Client: The target is an AlpA family transcriptional regulator from Micromonosporaceae, possibly just one domain of it.

Target sequence: MGLASAGMNNVVLVGAAEIRSWLRVSRQRAYQLISRDDFPEPYQVLRMGKVWDLAEVERWMRVHRPNDAGRVKP

Starting nanobody, numbered sequentially: DVQLQESGGGLVQAGGSLRLSCAASGSISDFDAMGWWRQAPGKEREFVARILSDGRIILADSVKGRFTISIDSAENTLALQMNRLKPEDTAVYYCFARGPLAYWGQGTQVTVSS

A model of the two together, with the target as the first chain:
Amino acid sequence: MGLASAGMNNVVLVGAAEIRSWLRVSRQRAYQLISRDDFPEPYQVLRMGKVWDLAEVERWMRVHRPNDAGRVKP
Amino acid sequence: DVQLQESGGGLVQAGGSLRLSCAASGSISDFDAMGWWRQAPGKEREFVARILSDGRIILADSVKGRFTISIDSAENTLALQMNRLKPEDTAVYYCFARGPLAYWGQGTQVTVSS
């Protein structure tokens, strides 16, 4: 399968608050990281904000923030 | 419901060019962004290029100066022109389009031989 977000399995969705908690950074710093061009595409954009597939965020963290990736949990 | 279909992949020698196309089944005017990601064997997916609804283009550093992204609204297609290809560009290339929801193509293989 090319991308996990293709809907073949249960998708766990996460928002900026979850991502910030795993990164252990300020809100401003989390926003900077999430706004990077190479951060995963949102799974969906809600009126409340963007949500991402947990699996794609974990993958991104393994590459860019390996010391924090172990904190990624549903 | 939107479907994306990539085409134009294949085998090419280093230094060569390929043009990928992505045909959308729905109007692309409804999307905030369209673009490409790629995945090489044994590696994580990586961002390649994005074009925003306001026309801004973002390219990964590794492809700047070599790849060009464009939209043909009349044909409802997204294109990626890839020049001066390198073996490290070998990957499956996935088209995406996003607005309230994100849609992904099935991918097209690009193989660059040395």

Consultant: Every structure and binding outcome here comes from computation rather than experiment.

Client: What happens with Arg50→Gln in the binder's CDR2 and Leu101→Met in CDR3?

Consultant: They bring a large predicted loss. Arg50 starts with a salt bridge to target Glu41 and a hydrogen bond to the backbone of target Asp37, while Leu101 rests against target Gln44. The variant has no reliable pose. Neutral glutamine cannot form that salt bridge, though either mutation could be responsible.

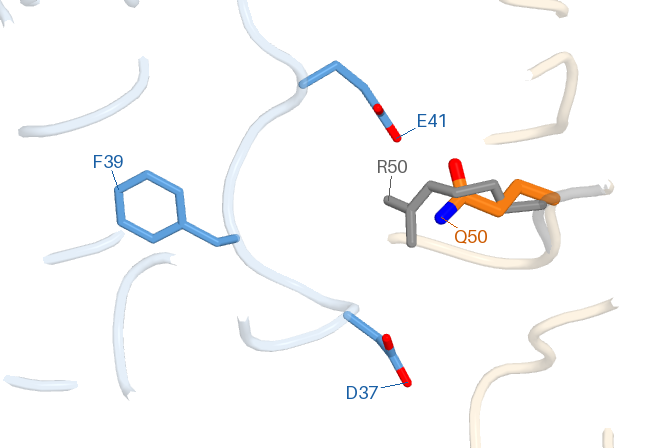
Arg50→Gln overlaid on the earlier pose near target Asp37 and Glu41, with the old side chain gray, the new orange and target residues blue. Dashes in these pictures mark polar contacts in a single prediction; the text counts only contacts that most of the models share.

Client: How about Arg98→Ile with Pro100→Ile, both in CDR3?

Consultant: Predicted affinity is much lower, and the binder's placement becomes uncertain. Arg98 pairs with target Glu41 and touches target Pro42, while Pro100 shares a backbone hydrogen bond with target Val45. Isoleucine at 98 plausibly leaves the acid short of a partner.

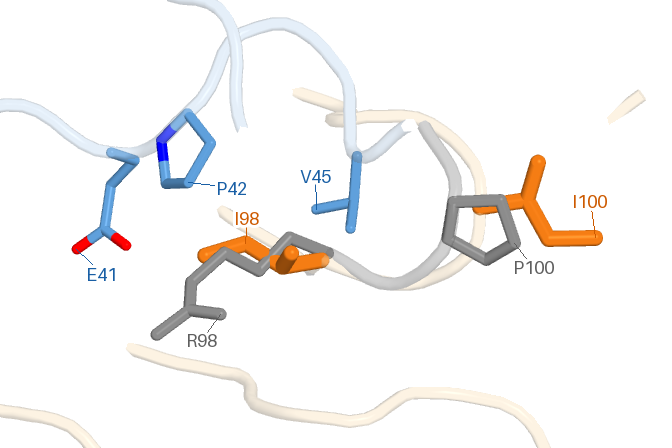
Arg98→Ile and Pro100→Ile on the earlier pose, with target Glu41, Pro42 and Val45.

Client: And Arg98→Tyr with Pro100→Ala?

Consultant: This variant is far inferior by the score, again without a dependable pose. Tyrosine can donate a hydrogen bond but has no positive charge for target Glu41. Both variants also remove proline's rigidity, so the causes remain entangled.

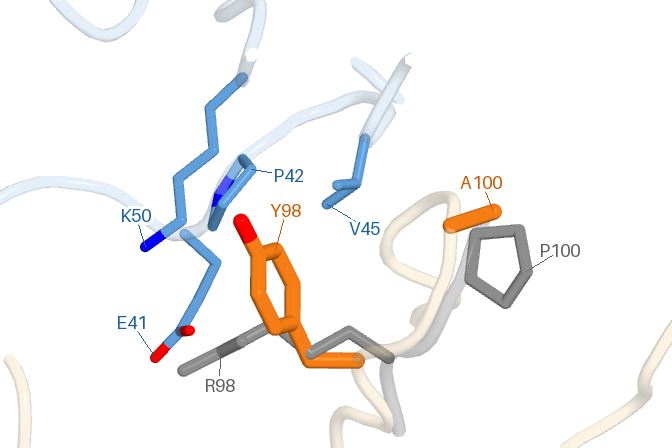
Arg98→Tyr and Pro100→Ala on the earlier pose, with target Glu41, Pro42 and Val45.

Client: What do Gly99→Leu and Leu101→Tyr do in the same loop?

Consultant: The predicted gain is large, making this the best design so far. Tyr101 lies against target Tyr43 and Gln44, where leucine reached only Gln44. Gly99 grazed target Val45, and Leu99 has no persistent contact.

Nearby, Arg98 adds a hydrogen bond to the target's Pro42 backbone and contact with Gln44, and Ala102 settles against Tyr43. Framework Glu44 and Arg45 give up some interactions with target Arg59 and Arg62. The aromatic ring may seat the loop better, but Leu99 could also shape it. Both carry forward.

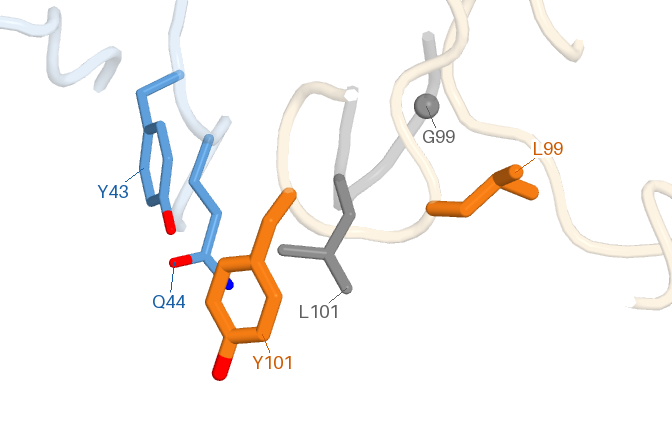
Gly99→Leu and Leu101→Tyr, with target Tyr43 and Gln44.

Client: From there, what about Asp54→Glu in CDR2 and Pro100→Arg?

Consultant: The predicted effect is strongly negative. Neither acid at 54 holds a contact, and Arg100 only brushes target Tyr43 and Gln44, as proline now does. Binder Arg98 loses its contact with Gln44. Proline may brace the loop, but these small shifts hardly explain the drop.

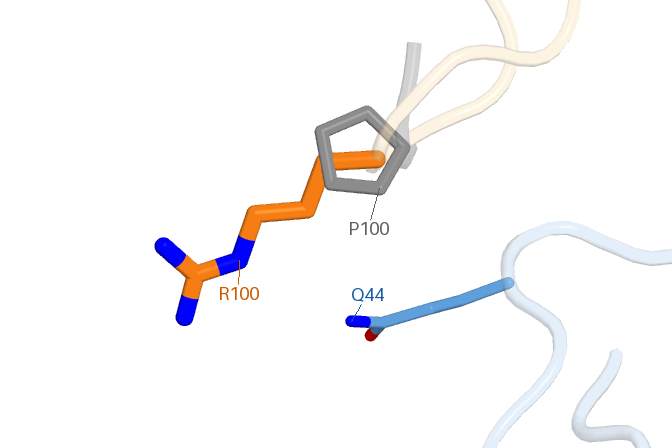
Pro100→Arg, with target Gln44.

Client: Suppose CDR3 takes Phe96→Asn and Tyr101→Trp?

Consultant: That variant scores far below the best design so far and has no trustworthy pose. Phe96 lies against target Glu41, and the smaller, polar asparagine would cover less of it. Tryptophan stays aromatic but may be too bulky beside target Tyr43 and Gln44.

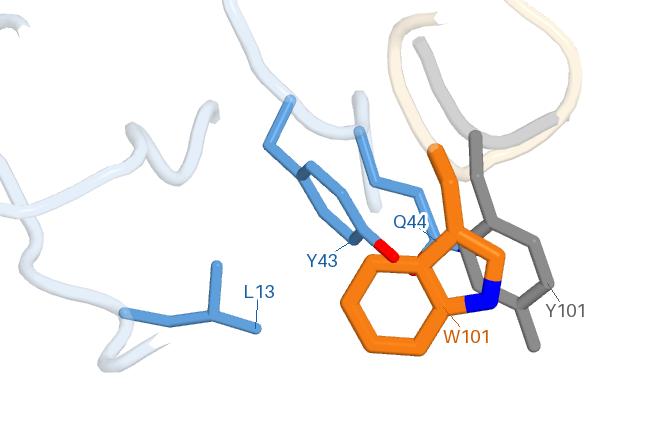
Tyr101→Trp on the earlier pose, with target Leu13, Tyr43 and Gln44.

Client: What about two prolines, Tyr101→Pro and Ala102→Pro?

Consultant: Predicted affinity is lower. Both touch target Tyr43, but position 101 loses Gln44, and position 102 loses its backbone hydrogen bond with Tyr43, consistent with proline lacking an amide hydrogen. Arg98 also lets go of the target's Pro42 backbone and Gln44. New contacts, from binder Glu44 to target His64 and binder Pro100 to Gln44, apparently fail to compensate.

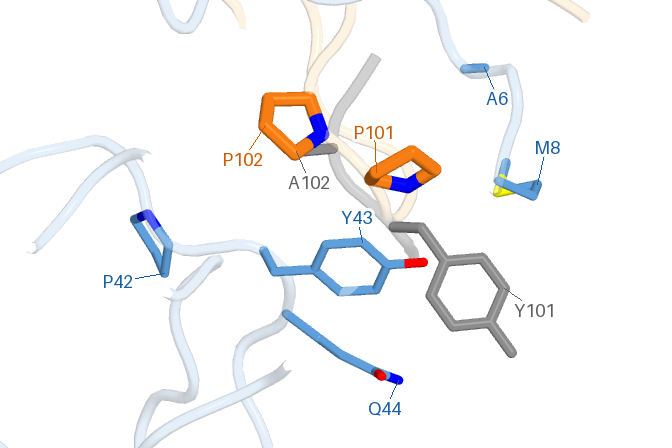
Tyr101→Pro and Ala102→Pro, with target Pro42, Tyr43 and Gln44.

Client: How does Phe96→Glu with Tyr101→Leu fare?

Consultant: It gives a large predicted loss, with no settled pose. Glu96 would put a negative charge beside target Glu41, and leucine gives up the ring that met target Tyr43. The starting design does dock with Leu101, which casts more suspicion on Glu96.

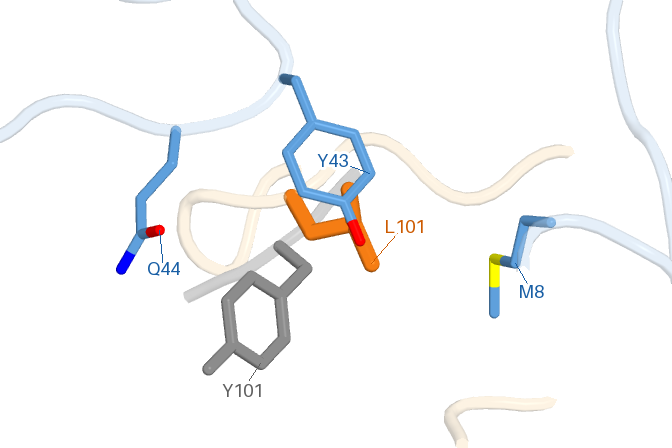
Tyr101→Leu on the earlier pose, with target Met8, Tyr43 and Gln44.

Client: And Phe96→Ser together with Arg98→Thr?

Consultant: By the score it is far inferior, and its docking is unresolved. Both original side chains meet target Glu41, one through packing and one through charge. Two short hydroxyl side chains probably replace neither role, nor arginine's reach to target Pro42 and Gln44.

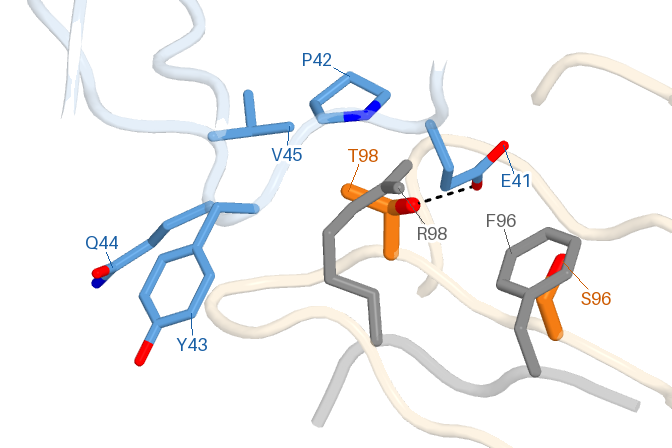
Phe96→Ser and Arg98→Thr, with target Glu41, Pro42 and Gln44.

Client: What follows from Arg50→Ser and Arg98→Pro?

Consultant: Predicted affinity falls sharply, and no convincing pose emerges. In the best design so far, Arg50 forms salt bridges with target Asp37 and Glu41, and Arg98 also pairs with Glu41. Removing both charges likely leaves this acidic patch uncompensated.

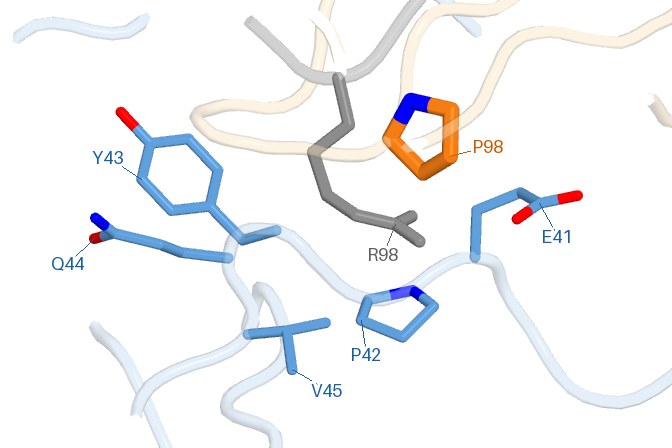
Arg98→Pro on the earlier pose, with target Glu41, Pro42 and Gln44.

Client: What about Ile58→Leu in CDR2 with Tyr101→His?

Consultant: The effect is predicted to be very negative, leaving the pose in doubt. Ile58 sits against target Asp37, and leucine branches differently despite its equal size. Histidine offers target Tyr43 and Gln44 a smaller, more polar ring. Either could spoil the fit.

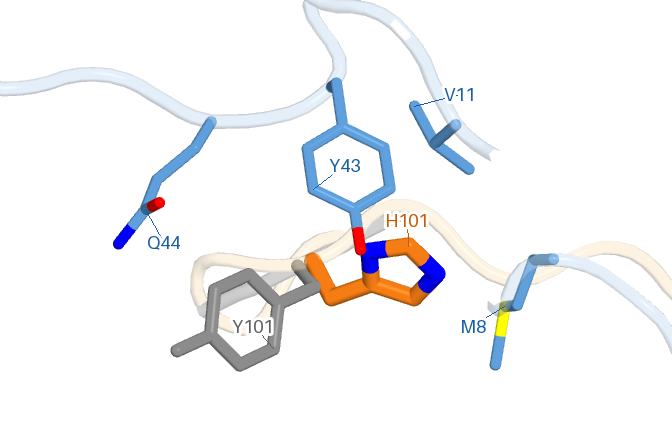
Tyr101→His on the earlier pose, with target Tyr43 and Gln44.

Client: And Tyr101→Glu with Tyr103→Phe, further along CDR3?

Consultant: A large predicted loss results, without a credible pose. Tyr103 touches target Met8, and phenylalanine removes only its hydroxyl. Glu101 seems the likelier cause, since it swaps the ring against target Tyr43 and Gln44 for an acid near an already acidic surface.

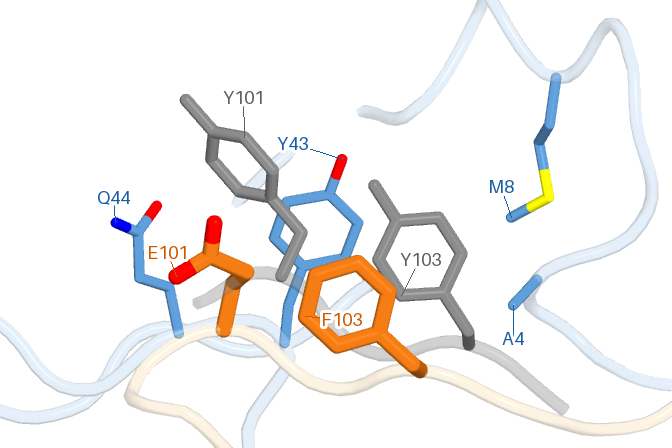
Tyr101→Glu and Tyr103→Phe, with target Met8, Tyr43 and Gln44.

Client: What if Ile58→Leu comes with Tyr101→Arg?

Consultant: This scores much worse and cannot be placed reliably. Flexible, charged arginine may be a poor substitute for the ring against target Tyr43 and Gln44. However, the histidine variant also contains Leu58, so disturbed packing at target Asp37 could explain both.

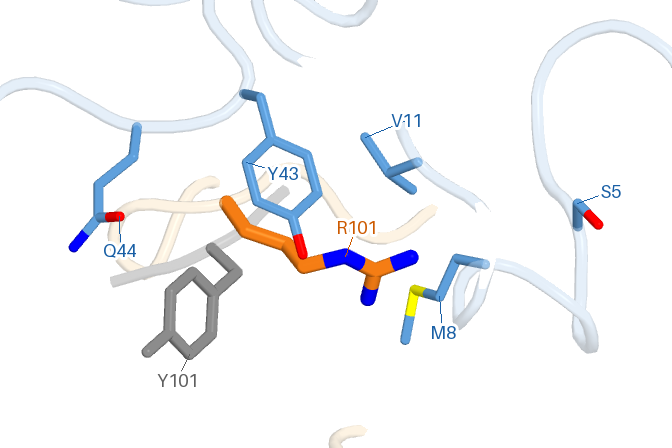
Tyr101→Arg on the earlier pose, with target Met8, Tyr43 and Gln44.

Client: How about Asp32→Tyr in CDR1 and Tyr101→Thr?

Consultant: Predicted affinity is far lower. Asp32 only skims target Val45, and Tyr32 makes no lasting contact. Thr101 keeps target Tyr43 but loses Gln44, while Arg98 loses its salt bridge to target Glu41 and its interactions with Pro42. Tyr101 may help position Arg98, although Tyr32 could also disturb it.

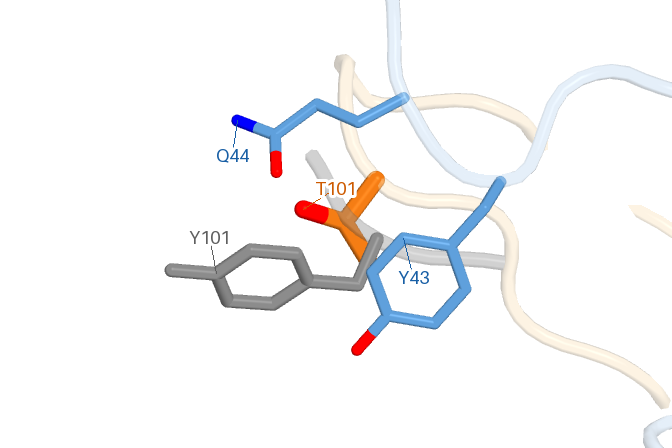
Tyr101→Thr, with target Tyr43 and Gln44.

Client: What do Ala102→Leu and Tyr103→Asp do?

Consultant: They yield a predicted gain and carry forward as the best design so far. Leu102 keeps the backbone hydrogen bond and packing with target Tyr43, and extends to Glu41 and Pro42. Asp103 gives up tyrosine's contact with target Met8 and finds no steady replacement. Leucine's added nonpolar surface is a plausible reason, though the two mutations are not separated.

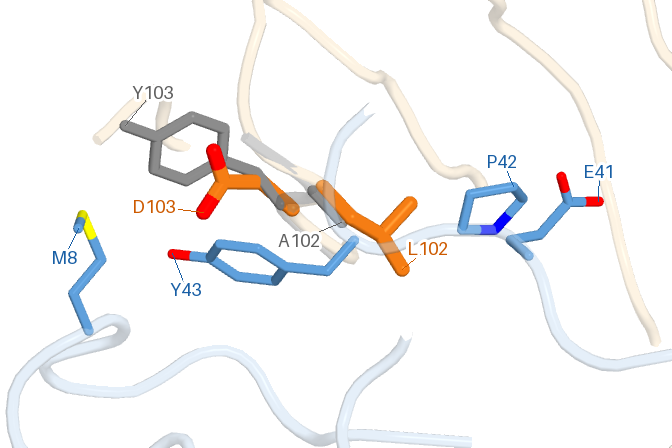
Ala102→Leu and Tyr103→Asp, with target Met8, Glu41, Pro42 and Tyr43.

Client: On that design, what about Asp32→Gly and Arg50→Leu?

Consultant: The predicted effect is heavily negative, with no clear pose. Asp32 has only a glancing contact with target Val45, whereas Arg50 bridges target Asp37 and Glu41. Leucine cannot pair with either acid, which fits the glutamine and serine results, although glycine might also loosen CDR1.

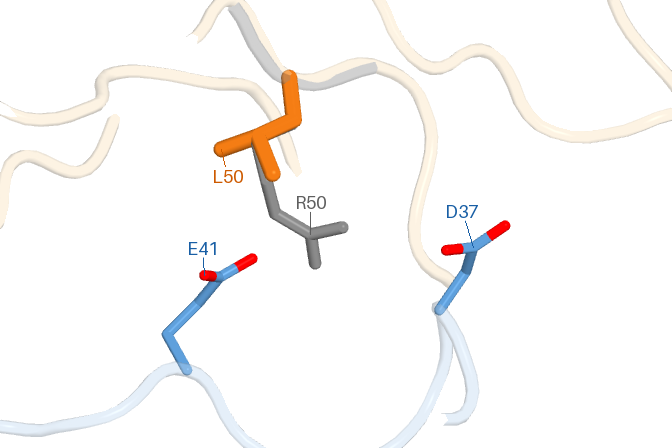
Arg50→Leu on the earlier pose, with target Asp37 and Glu41.

Client: And Phe96→Lys with Leu102→Lys?

Consultant: The variant is far inferior by the score, and its pose is uncertain. Phe96 and Leu102 both press against target Glu41, with leucine also covering Pro42 and Tyr43. Lysine might seem suited to an acid, but Glu41 already has two arginine partners, and these positions may need nonpolar packing.

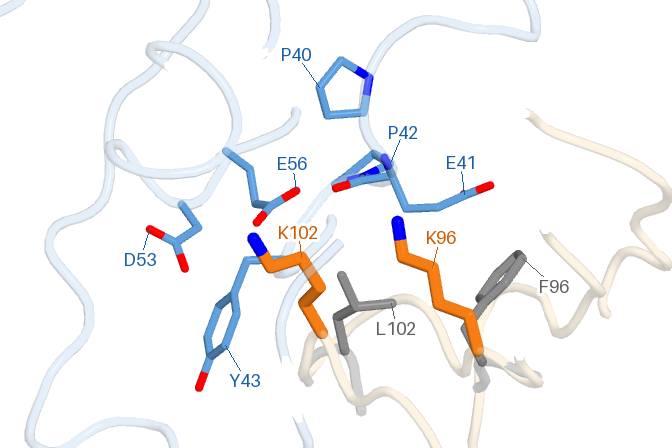
Phe96→Lys and Leu102→Lys on the earlier pose, with target Glu41, Pro42 and Tyr43.

Client: Which design is best overall?

Consultant: The one carrying Gly99→Leu, Leu101→Tyr, Ala102→Leu and Tyr103→Asp. Its predicted affinity is far higher than the start's, and its modelled interface is confident.

Final sequence: DVQLQESGGGLVQAGGSLRLSCAASGSISDFDAMGWWRQAPGKEREFVARILSDGRIILADSVKGRFTISIDSAENTLALQMNRLKPEDTAVYYCFARLPYLDWGQGTQVTVSS

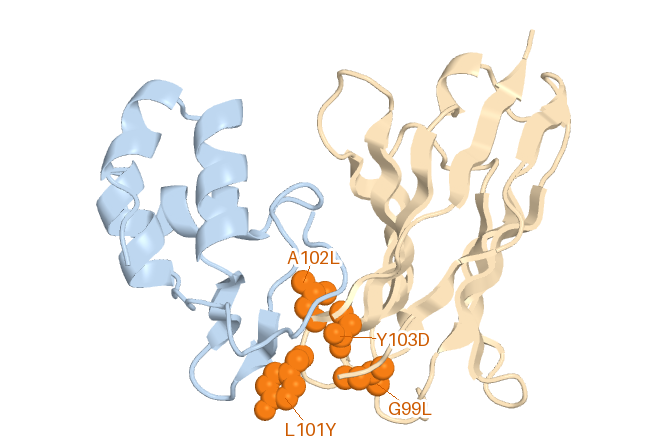
The whole final complex, with the target pale blue, the binder pale orange and side chains that differ from the start as orange spheres.

Client: So what does this target want from a binder?

Consultant: The predictions favor a binder built around target Asp37 through Gln44, with Glu41 at the centre. They favor arginines at binder positions 50 and 98 for the acids, Phe96 against Glu41, and tyrosine at 101 against Tyr43 and Gln44. Position 102 suits a nonpolar residue such as leucine that preserves the backbone hydrogen bond.

Binder Ile58 and framework Trp37, Phe47 and Trp104 supply surrounding packing, while framework Glu44 and Arg45 pair with target Arg59 and Glu56. The framework positions are never varied, so their importance is inferred from contacts alone.

The predictions argue against removing either interface arginine at 50 or 98, putting polar or charged residues at 96, replacing Pro100, Tyr101 or Ile58, or placing proline or lysine at 102. Because every variant combines two mutations, these preferences remain inferences for any single position.